Redesigning an antibody against a DUF6504 protein

The target is a DUF6504 domain-containing protein from Chloroflexota, and the sequence used here may be one domain of it.

Target sequence: MTRLLQPAERITVDLEDGAPVRFVWRGRDHRVLYLVNRWRADAEWWRVRQWREHYKLITDSGLLLVIYYDLSREAWYVQQVYD

The binder is an antibody Fv, made of a heavy and a light variable domain.

Starting design: VH: EVQLVESGGGLVQPGGSLRLSCAASGFTISDYEMHWVRQAPGKGLEWVAYINTEGGSTSYADSVKGRFTISADTSKNTAYLQMNSLRAEDTAVYYCARLRVTAIPLLGDDGDYWGQGTLVTVSS VL: DIQMTQSPSSLSASVGDRVTITCRASQSRFSYRAWYQQKPGKAPKLLIYSAKRLASGVPSRFSGSRSGTDFTLTISSLQPEDFATYYCQQSYFGLLITFGQGTKVEIK

Predicted structure:
């Protein structure tokens, strides 16, 4: 039912007012309809630091998924897909 | 008829502790982010903390990190703010709120709701 | 480092006046923007979210706009119930919620 992507797949995200509203994933365009949840994750500073803002989203293409922004890499990724 | 009702405020000495409660009705707190916002007498609003129970996500303002802990009991539909090592500058009215802080529509009701506030006074 | 400067800190106005309140952020990337109204002894009330969208039940005399790092609240024709303190608010990456210091709108 849930697929965690390993590695997480980099995507291009369009922002409006600081929020992800559209992204391209695996050659397909997805418009964000709803935010289900969001959360922040980080790791301890004495290890590889990872600062991630996660968004659980519903799209017009019928996806329920988690994307995140990695602050250290300044890039967006798809982490998890629900089916 | 969303309602948020804060309780647990009062007078406390510096270095003391208090626990604030935010009883929610008209919605399920596990479906939303819950926030605490405070306002010192005659001053502006200061965001304090948030919790989302999915994934156990919390975040705190720098001014309270290490001293305050936000939590929730979903069986009681109640959020909490545990305040330790209180200082005079923590004196404020504390509001719990269900804030709209992103442009993305939330699934379901995405309204902005605040409680009445509870006063915390830190004074010797 | 995210900072907000709200101006003016207070103003006096008459019923019917056009009132403009401005917030300036030091950084604009990934910033959500909102405006709140607060009356003495009451919790804040959301007026404008996402820079220019009216919250439910808010009269159309309220409007918001954004130009770069500046965003404004305008009351086109001030009413007696609009005498209050107004706060701008932003968030960064959906976190780092910051309020402006407030603008008190007083009867002239």
């Amino acid at each position: 039912m849930t697929r965690l992507l390993q590695p997480a797949e980099r995507i291009t995200v369009d922002l409006e007012d600081g929020a992800p509203v559209r992204f391209v994933w695996r050659g397909r365009d997805h418009r964000v309809l709803y935010l289900v949840n969001r959360w922040r994750a980080d790791a301890e500073w004495w290890r590889v630091r990872q600062w991630r803002e996660h968004y659980k989203l519903i799209t017009d293409s019928g996806l329920l998924l988690v994307i995140y922004y990695d602050l250290s890499r300044e890039a967006w990724y798809v982490q998890q897909v629900y089916d | 008829e969303v309602q948020l009702v804060e309780s647990g405020g009062g007078l406390v000495q510096p270095g003391g502790s208090l626990r604030l409660s935010c009883a929610a009705s008209g919605f399920t707190i596990s479906d939303y982010e819950m926030h605490w916002v405070r306002q010192a007498p005659g001053k502006g609003l200061e965001w304090v903390a948030y919790i989302n129970t999915e994934g156990g996500s919390t975040s705190y303002a720098d001014s309270v990190k290490g001293r305050f802990t936000i939590s929730a009991d979903t069986s009681k539909n109640t959020a909490y703010l545990q305040m330790n090592s209180l200082r005079a500058e923590d004196t404020a009215v504390y509001y719990c709120a269900r804030l709209r802080v992103t442009a993305i529509p939330l699934l379901g009701d995405d309204g902005d709701y605040w409680g009445q506030g509870t006063l915390v006074t830190v004074s010797s | 480092d995210i900072q907000m400067t709200q101006s003016p800190s207070s103003l006096s106005a008459s019923v019917g006046d056009r009132v403009t309140i401005t917030c300036r952020a030091s950084q604009s990337r990934f910033s959500y923007r909102a405006w709140y109204q607060q009356k003495p002894g009451k919790a804040p009330k959301l007026l404008i979210y996402s820079a220019k969208r009216l919250a439910s039940g808010v009269p159309s005399r309220f409007s918001g706009s954004r130009s770069g790092t500046d965003f404004t609240l305008t009351i086109s024709s001030l009413q007696p119930e609009d005498f209050a303190t107004y706060y701008c608010q932003q968030s960064y990456f959906g976190l780092l919620i910051t309020f402006g210091q407030g603008t008190k709108v007083e009867i002239k």

The site lies mostly on beta strands. It includes the stretch from Val32 to Arg40, a neighbouring segment from Leu15 to Val21, and nearby residues such as Tyr69. Binder residues carry the prefix H: or L: for the heavy or light chain, and target residues have no prefix. Numbering runs sequentially along each chain and follows no antibody scheme.

All structures and outcomes here are model predictions, so experiments might show different effects on binding. Each step is compared with the working design, the best one so far.

Step 1. Problem: What happens when H:L106A and H:L107I alter two adjacent leucines in CDR-H3?

Solution: The score is essentially unchanged, and the starting design stays. H:Leu106 rests against Leu35, whereas the shorter alanine only grazes Tyr34 and Leu35. Isoleucine at H:107 gives up contact with Ile58 but keeps Tyr34 and the backbone hydrogen bond to Leu35. That bond needs no particular side chain, which may explain the tolerance.

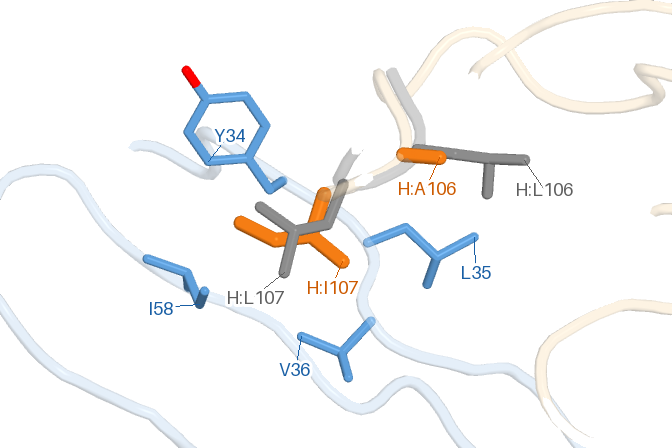
H:L106A and H:L107I beside Tyr34, Leu35, Val36 and Ile58, with old side chains gray, new ones orange and target residues blue. The close-ups each come from a single predicted structure, whose polar contacts are dashed; the text counts only contacts that most of the models share.

Step 2. Problem: How does the design respond to H:P105L in CDR-H3, L:S31D in CDR-L1 and L:F93L in CDR-L3?

Solution: It is far inferior by the score, and all three are dropped. The model cannot place this variant reliably, so only the old contacts offer clues. H:Pro105 lies against Tyr34 and forms a backbone hydrogen bond with Leu35, while L:Phe93 meets Tyr69. L:Ser31 is near Asp17, where another acid could be repelled. Any of the three changes could be responsible.

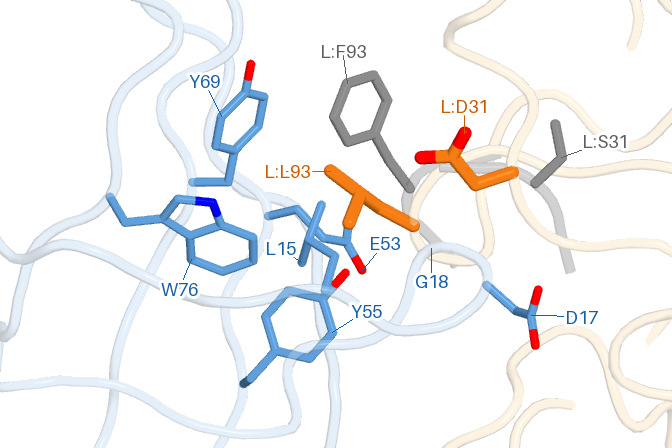
L:F93L and L:S31D with Leu15, Asp17, Gly18, Glu53, Tyr55, Tyr69 and Trp76.

Step 3. Problem: What comes of pairing H:A103P with H:L107I in CDR-H3?

Solution: The pair is superior by the score and enters the working design. H:Ala103 only skims Glu16, Asp17 and Ala19, but proline settles against Ala19. Its ring adds nonpolar surface and may steady the loop. H:Ile107 keeps the backbone bond to Leu35 while losing the packing with Tyr34 and Ile58. Proline is the more plausible source of the gain, though neither mutation is tested alone.

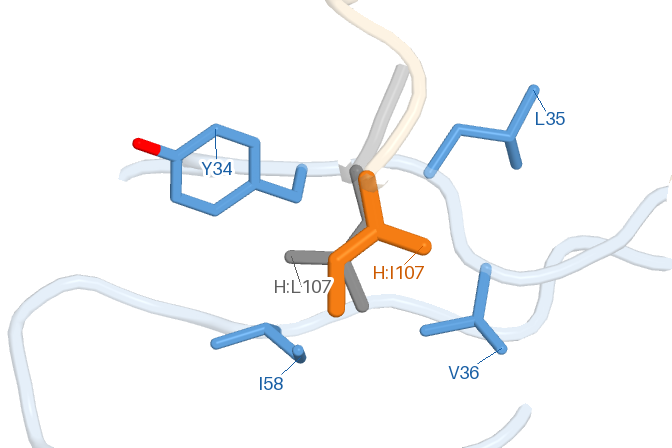
H:L107I beside Tyr34, Leu35, Val36 and Ile58.

Step 4. Problem: How do H:V101L in CDR-H3 and L:F30H in CDR-L1 fare together?

Solution: By the score this variant is superior, so both are carried forward. Leucine at H:101 brushes Arg38, just as valine does. The smaller, more polar histidine at L:30 keeps phenylalanine's contact with Leu15 but loses Tyr69. Elsewhere, H:Ser57 loses its packing with Trp39. These contacts do not explain the improvement.

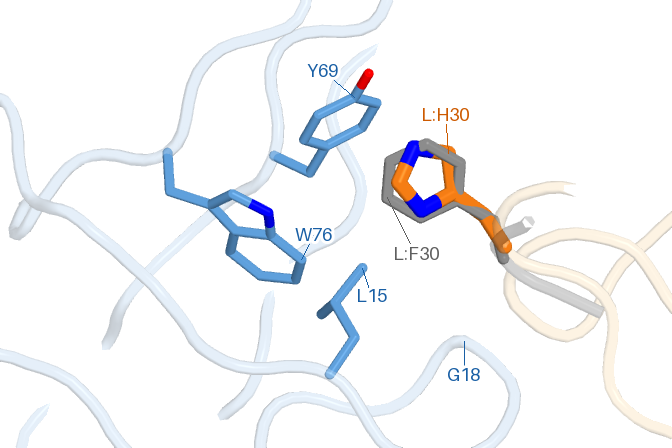
L:F30H with Leu15, Gly18, Tyr69 and Trp76.

Step 5. Problem: What follows from H:D31E in CDR-H1 and H:N52S in CDR-H2?

Solution: The two designs are about level, and neither mutation is kept. The longer acid at H:31 remains peripheral, near Val36 and now Asn37. H:Asn52 hydrogen-bonds to Asn37 and the Arg38 backbone, and the shorter serine makes neither bond. Those bonds may contribute little, unless the glutamate offsets their loss.

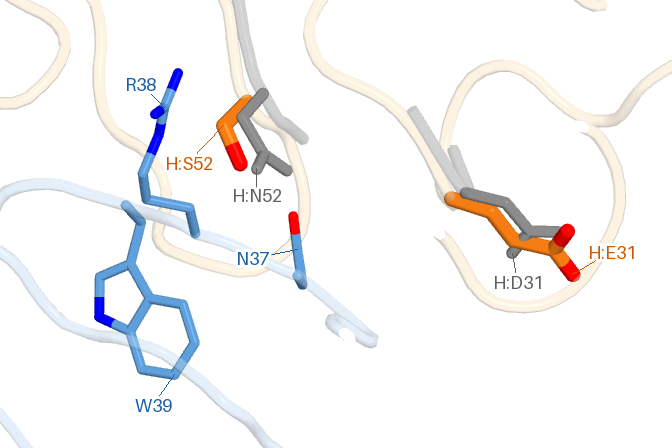
H:N52S and H:D31E near Asn37, Arg38 and Trp39.

Step 6. Problem: What do the aromatic rings of L:S31Y in CDR-L1 and L:L95F in CDR-L3 do?

Solution: They leave the score much as it is, and the working design stands. Tyrosine at L:31 makes only glancing contact with Asp17. Phenylalanine at L:95 retains leucine's contacts with Arg40 and Trp51 and also reaches Glu53 and Leu71, while L:Phe93 picks up Trp76. There appears to be room for a ring here, but a broader contact need not improve a design.

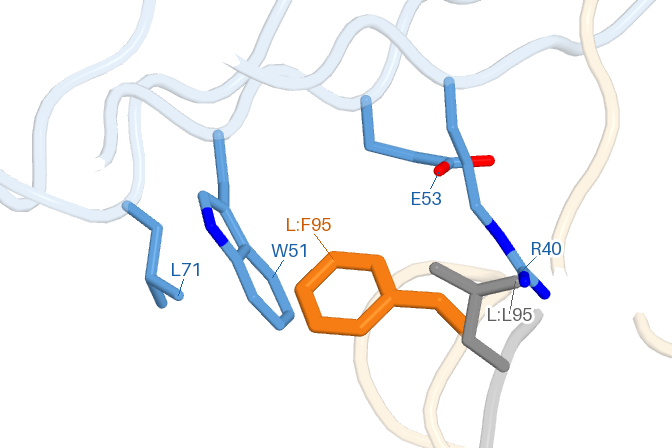
L:L95F among Arg40, Trp51, Glu53 and Leu71.

Step 7. Problem: What is the effect of H:Y50N in CDR-H2 with H:I104S and H:P105E in CDR-H3?

Solution: The result is far inferior by the score and is discarded. H:Ile104 fills a nonpolar patch formed by Ala19, Pro20, Val32, Tyr34 and Leu35, of which serine retains only Leu35. Glutamate at H:105 preserves proline's contacts, and asparagine at H:50 loses tyrosine's faint ones with Arg38 and Trp39. In the light chain, L:Phe93 gains Trp76 and L:His30 loses Leu15. Emptying the patch is a likely cost, although the other mutations may share the blame.

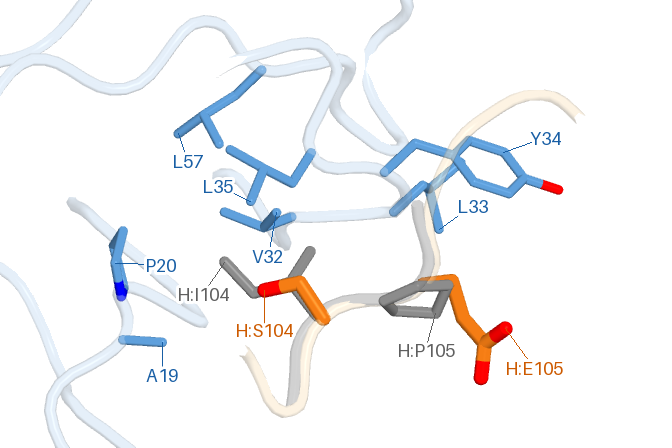
H:I104S and H:P105E with Ala19, Pro20, Val32, Leu33, Tyr34, Leu35 and Leu57.

Step 8. Problem: How does H:P105V in CDR-H3 perform alongside L:R33G in CDR-L1?

Solution: This pair is inferior by the score and is set aside. Valine keeps the Tyr34 contact and the Leu35 backbone bond, and neither residue at L:33 consistently meets the target. The contacts therefore offer no explanation. Removing a proline and adding a glycine could both loosen the loops.

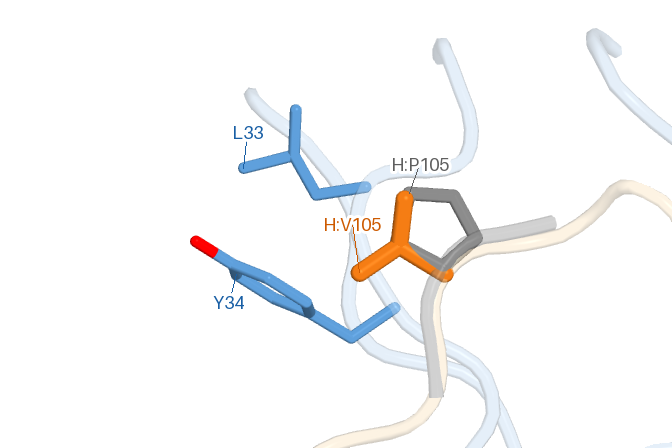
H:P105V beside Leu33 and Tyr34.

Step 9. Problem: Where do H:S57D in CDR-H2, L:A51E in CDR-L2 and L:Y92F in CDR-L3 leave the design?

Solution: The score hardly moves, so none is adopted. Aspartate at H:57 keeps the hydrogen bond to the Arg40 backbone and adds contact with Trp39, while H:Ile107 reaches Ile58. Glutamate at L:51 presses against Asp17, bringing two negative charges together. Phenylalanine at L:92 loses tyrosine's slight contact with Leu71. Gains and penalties may be cancelling.

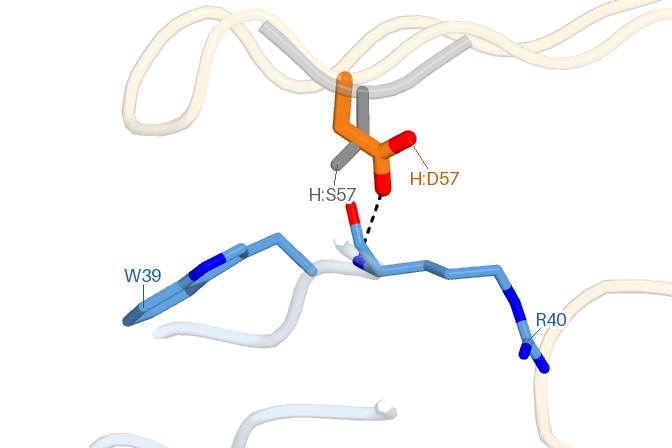
H:S57D beside Trp39 and Arg40.

Step 10. Problem: What happens with two phenylalanines, H:S57F in CDR-H2 and H:I104F in CDR-H3?

Solution: The variant is far inferior by the score and goes no further. Its binding position is too uncertain to read new contacts. Phenylalanine lacks the hydroxyl with which H:Ser57 can bond to the Arg40 backbone. At H:104, a large flat ring may not fit the patch that holds branched isoleucine, even though both are hydrophobic.

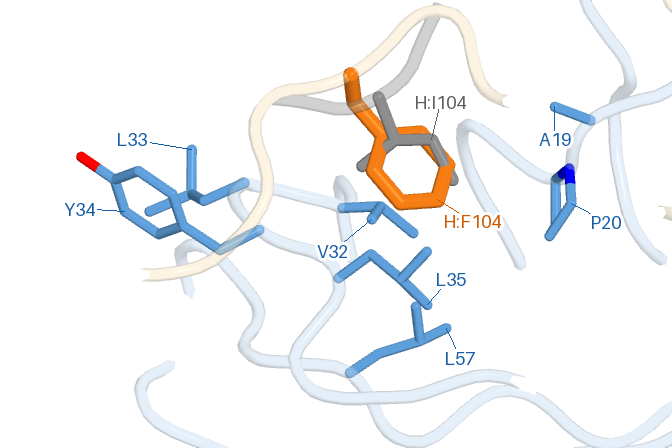
H:I104F with Ala19, Pro20, Val32, Leu33, Tyr34, Leu35 and Leu57.

Step 11. Problem: What do L:R29K in CDR-L1 and L:A51T in CDR-L2 bring?

Solution: They give a design that is superior by the score, and both are retained. Neither basic residue at L:29 holds a contact with the target. At L:51, alanine's slight contact with Asp17 gives way to hydrogen bonds from both threonine's backbone and its side chain. L:His30 also gains a backbone bond with Gly18. A small hydroxyl donor plausibly suits Asp17 better than the glutamate of step 9, though threonine's share is not isolated.

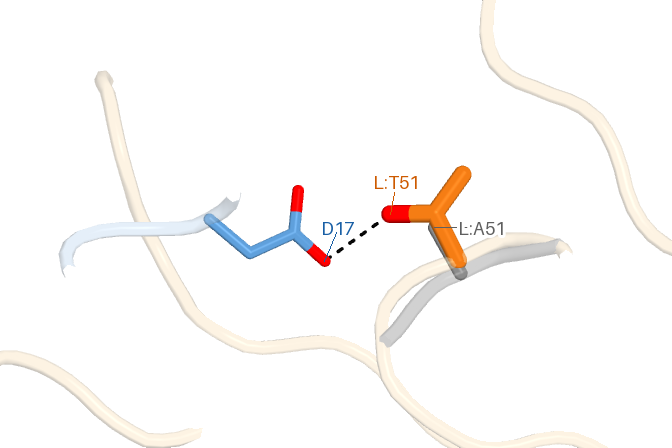
L:A51T beside Asp17.

Step 12. Problem: How does the design take H:E33Q in CDR-H1, H:T58E in CDR-H2 and L:Y32K in CDR-L1?

Solution: By the score it is far inferior, and the working design is unchanged. No dependable complex emerges. Neutral glutamine cannot reproduce the salt bridge from H:Glu33 to Arg38. L:Tyr32 makes a backbone bond with Asp17 that lysine might disturb by reshaping the loop, while H:Thr58 only brushes Arg40. The salt bridge is a reasonable suspect, but the causes cannot be separated.

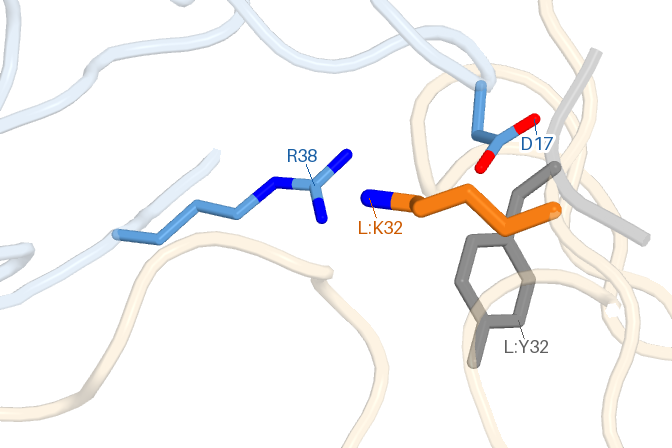
L:Y32K with Asp17 and Arg38.

Step 13. Problem: What results from H:R100K and H:D112E in CDR-H3, together with L:R33F in CDR-L1?

Solution: The combination is superior by the score and becomes the working design. Both heavy-chain mutations conserve charge: lysine at H:100 comes faintly into contact with Arg38, and H:112 stays clear of the target. Where L:Arg33 grazes Asp17, phenylalanine bonds to it through the backbone, so the ring may act indirectly by positioning the loop. Meanwhile L:His30 loses its Leu15 contact and Gly18 bond. The credit belongs to the set.

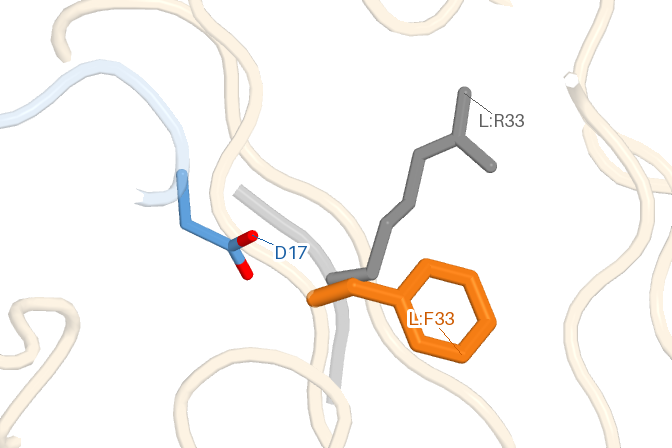
L:R33F beside Asp17.

Step 14. Problem: What is the outcome of H:D31L in CDR-H1, H:G55K in CDR-H2 and L:S50Y in CDR-L2?

Solution: All three are rejected, as the variant is far inferior by the score. Leucine at H:31 loses light contacts with Val36 and Asn37, while H:Lys55 and H:Asn52 come to rest on Trp39. L:Ser50 hydrogen-bonds to Glu16, whereas tyrosine bonds to its backbone and lies against Glu16 and Asp17. L:Phe33 and L:Thr51 lose their backbone bonds to Asp17, and H:Pro103 loses contact with Glu16. The bulky ring may be wedging this region apart.

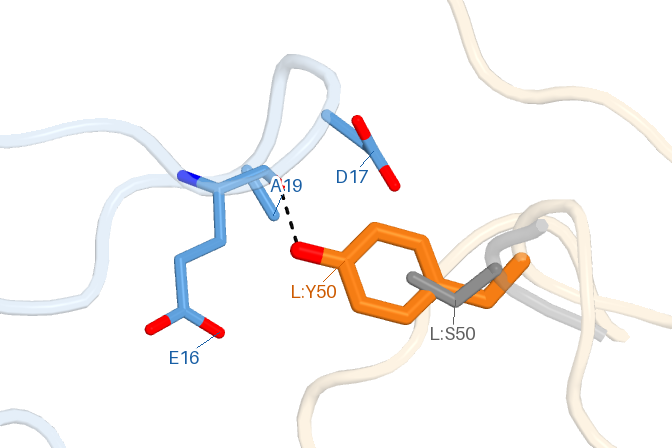
L:S50Y with Glu16, Asp17 and Ala19.

Step 15. Problem: How do H:T53I in CDR-H2 and L:L95Y in CDR-L3 compare with the working design?

Solution: They roughly tie with it and are not kept. Neither residue at H:53 engages the target, and tyrosine at L:95 leans on Arg40 as leucine does. Arg40 loses its packing with H:Ser57 and its bond to the L:Phe93 backbone. As in step 6, a ring at L:95 seems tolerated without benefit.

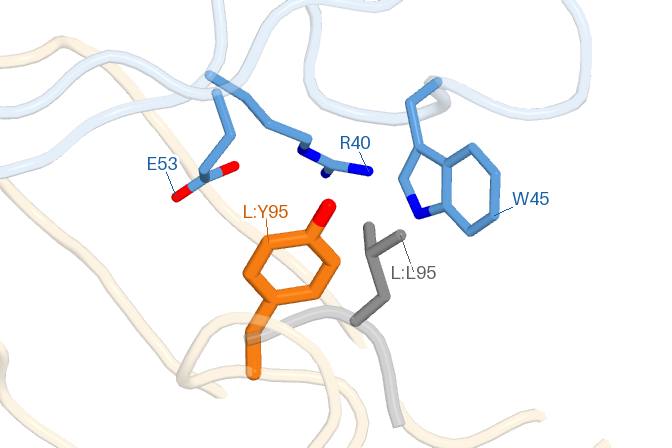
L:L95Y with Arg40, Trp45 and Glu53, with the old binder laid onto the new pose.

Step 16. Problem: What changes with H:S30V in CDR-H1 and H:I104Q in CDR-H3?

Solution: The design is inferior by the score, and both are dropped. Valine at H:30 loses the backbone bond to Asn37. Glutamine at H:104 bonds to the Pro20 backbone and still meets Val32 and Leu35, but gives up the packing with Ala19, Pro20 and Tyr34. Elsewhere, H:Thr102 gains Leu35 and H:Ser57 loses packing with Arg40. One new hydrogen bond probably does not repay the lost nonpolar fit.

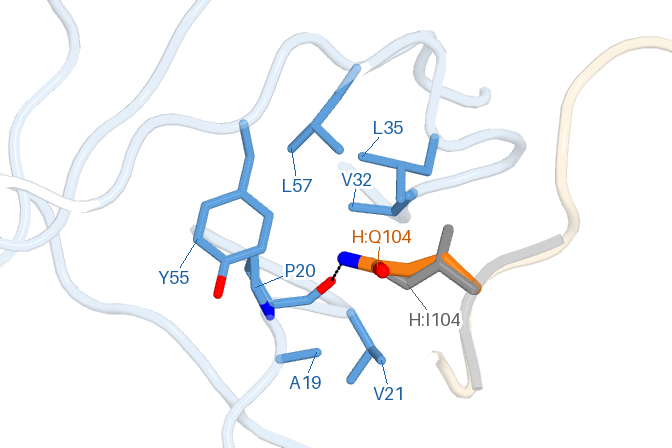
H:I104Q with Ala19, Pro20, Val21, Val32, Leu35, Tyr55 and Leu57.

The best design overall comes from step 13. It is far superior to the start by the score, and its interface is predicted with confidence. It carries H:R100K, H:V101L, H:A103P, H:L107I, H:D112E, L:R29K, L:F30H, L:R33F and L:A51T.

Final design: VH: EVQLVESGGGLVQPGGSLRLSCAASGFTISDYEMHWVRQAPGKGLEWVAYINTEGGSTSYADSVKGRFTISADTSKNTAYLQMNSLRAEDTAVYYCARLKLTPIPLIGDDGEYWGQGTLVTVSS VL: DIQMTQSPSSLSASVGDRVTITCRASQSKHSYFAWYQQKPGKAPKLLIYSTKRLASGVPSRFSGSRSGTDFTLTISSLQPEDFATYYCQQSYFGLLITFGQGTKVEIK

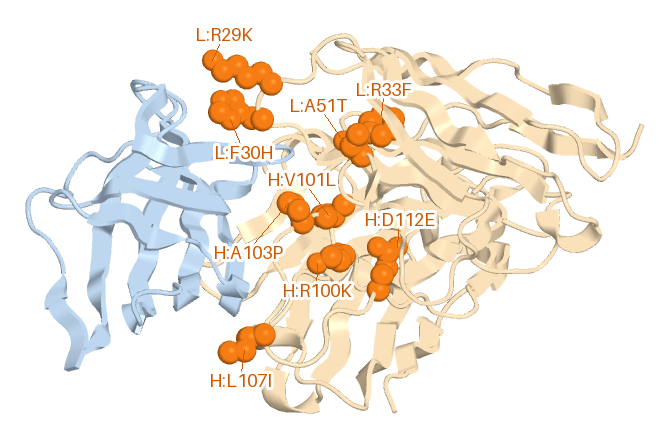
The whole final complex, with the target pale blue, the binder pale orange and side chains that differ from the start as orange spheres.

The predictions favor a CDR-H3 that holds the strand at Leu35 through backbone bonds from H:Pro105 and H:Ile107. They favor branched, nonpolar H:Ile104 in the patch of Ala19, Pro20, Val32, Tyr34 and Leu35, flanked by prolines at H:103 and H:105. Every variant replacing H:Ile104 or H:Pro105 is inferior, although each carries other mutations too.

Around this core, the modelled interface uses an acid at H:33 against Arg38, polar CDR-H2 residues at Asn37 and the Arg40 backbone, and aromatic L:Phe93 against Glu53 and Tyr69. The acidic Glu16 and Asp17 take small hydroxyl side chains at L:50 and L:51, backbone bonds from L:33 and L:51, and a salt bridge from L:Arg53 to Glu16. H:52, H:106 and L:95 appear more forgiving. The predictions argue against polar or aromatic replacements at H:104, neutralizing H:Glu33, and crowding Glu16 and Asp17 with a large ring at L:50.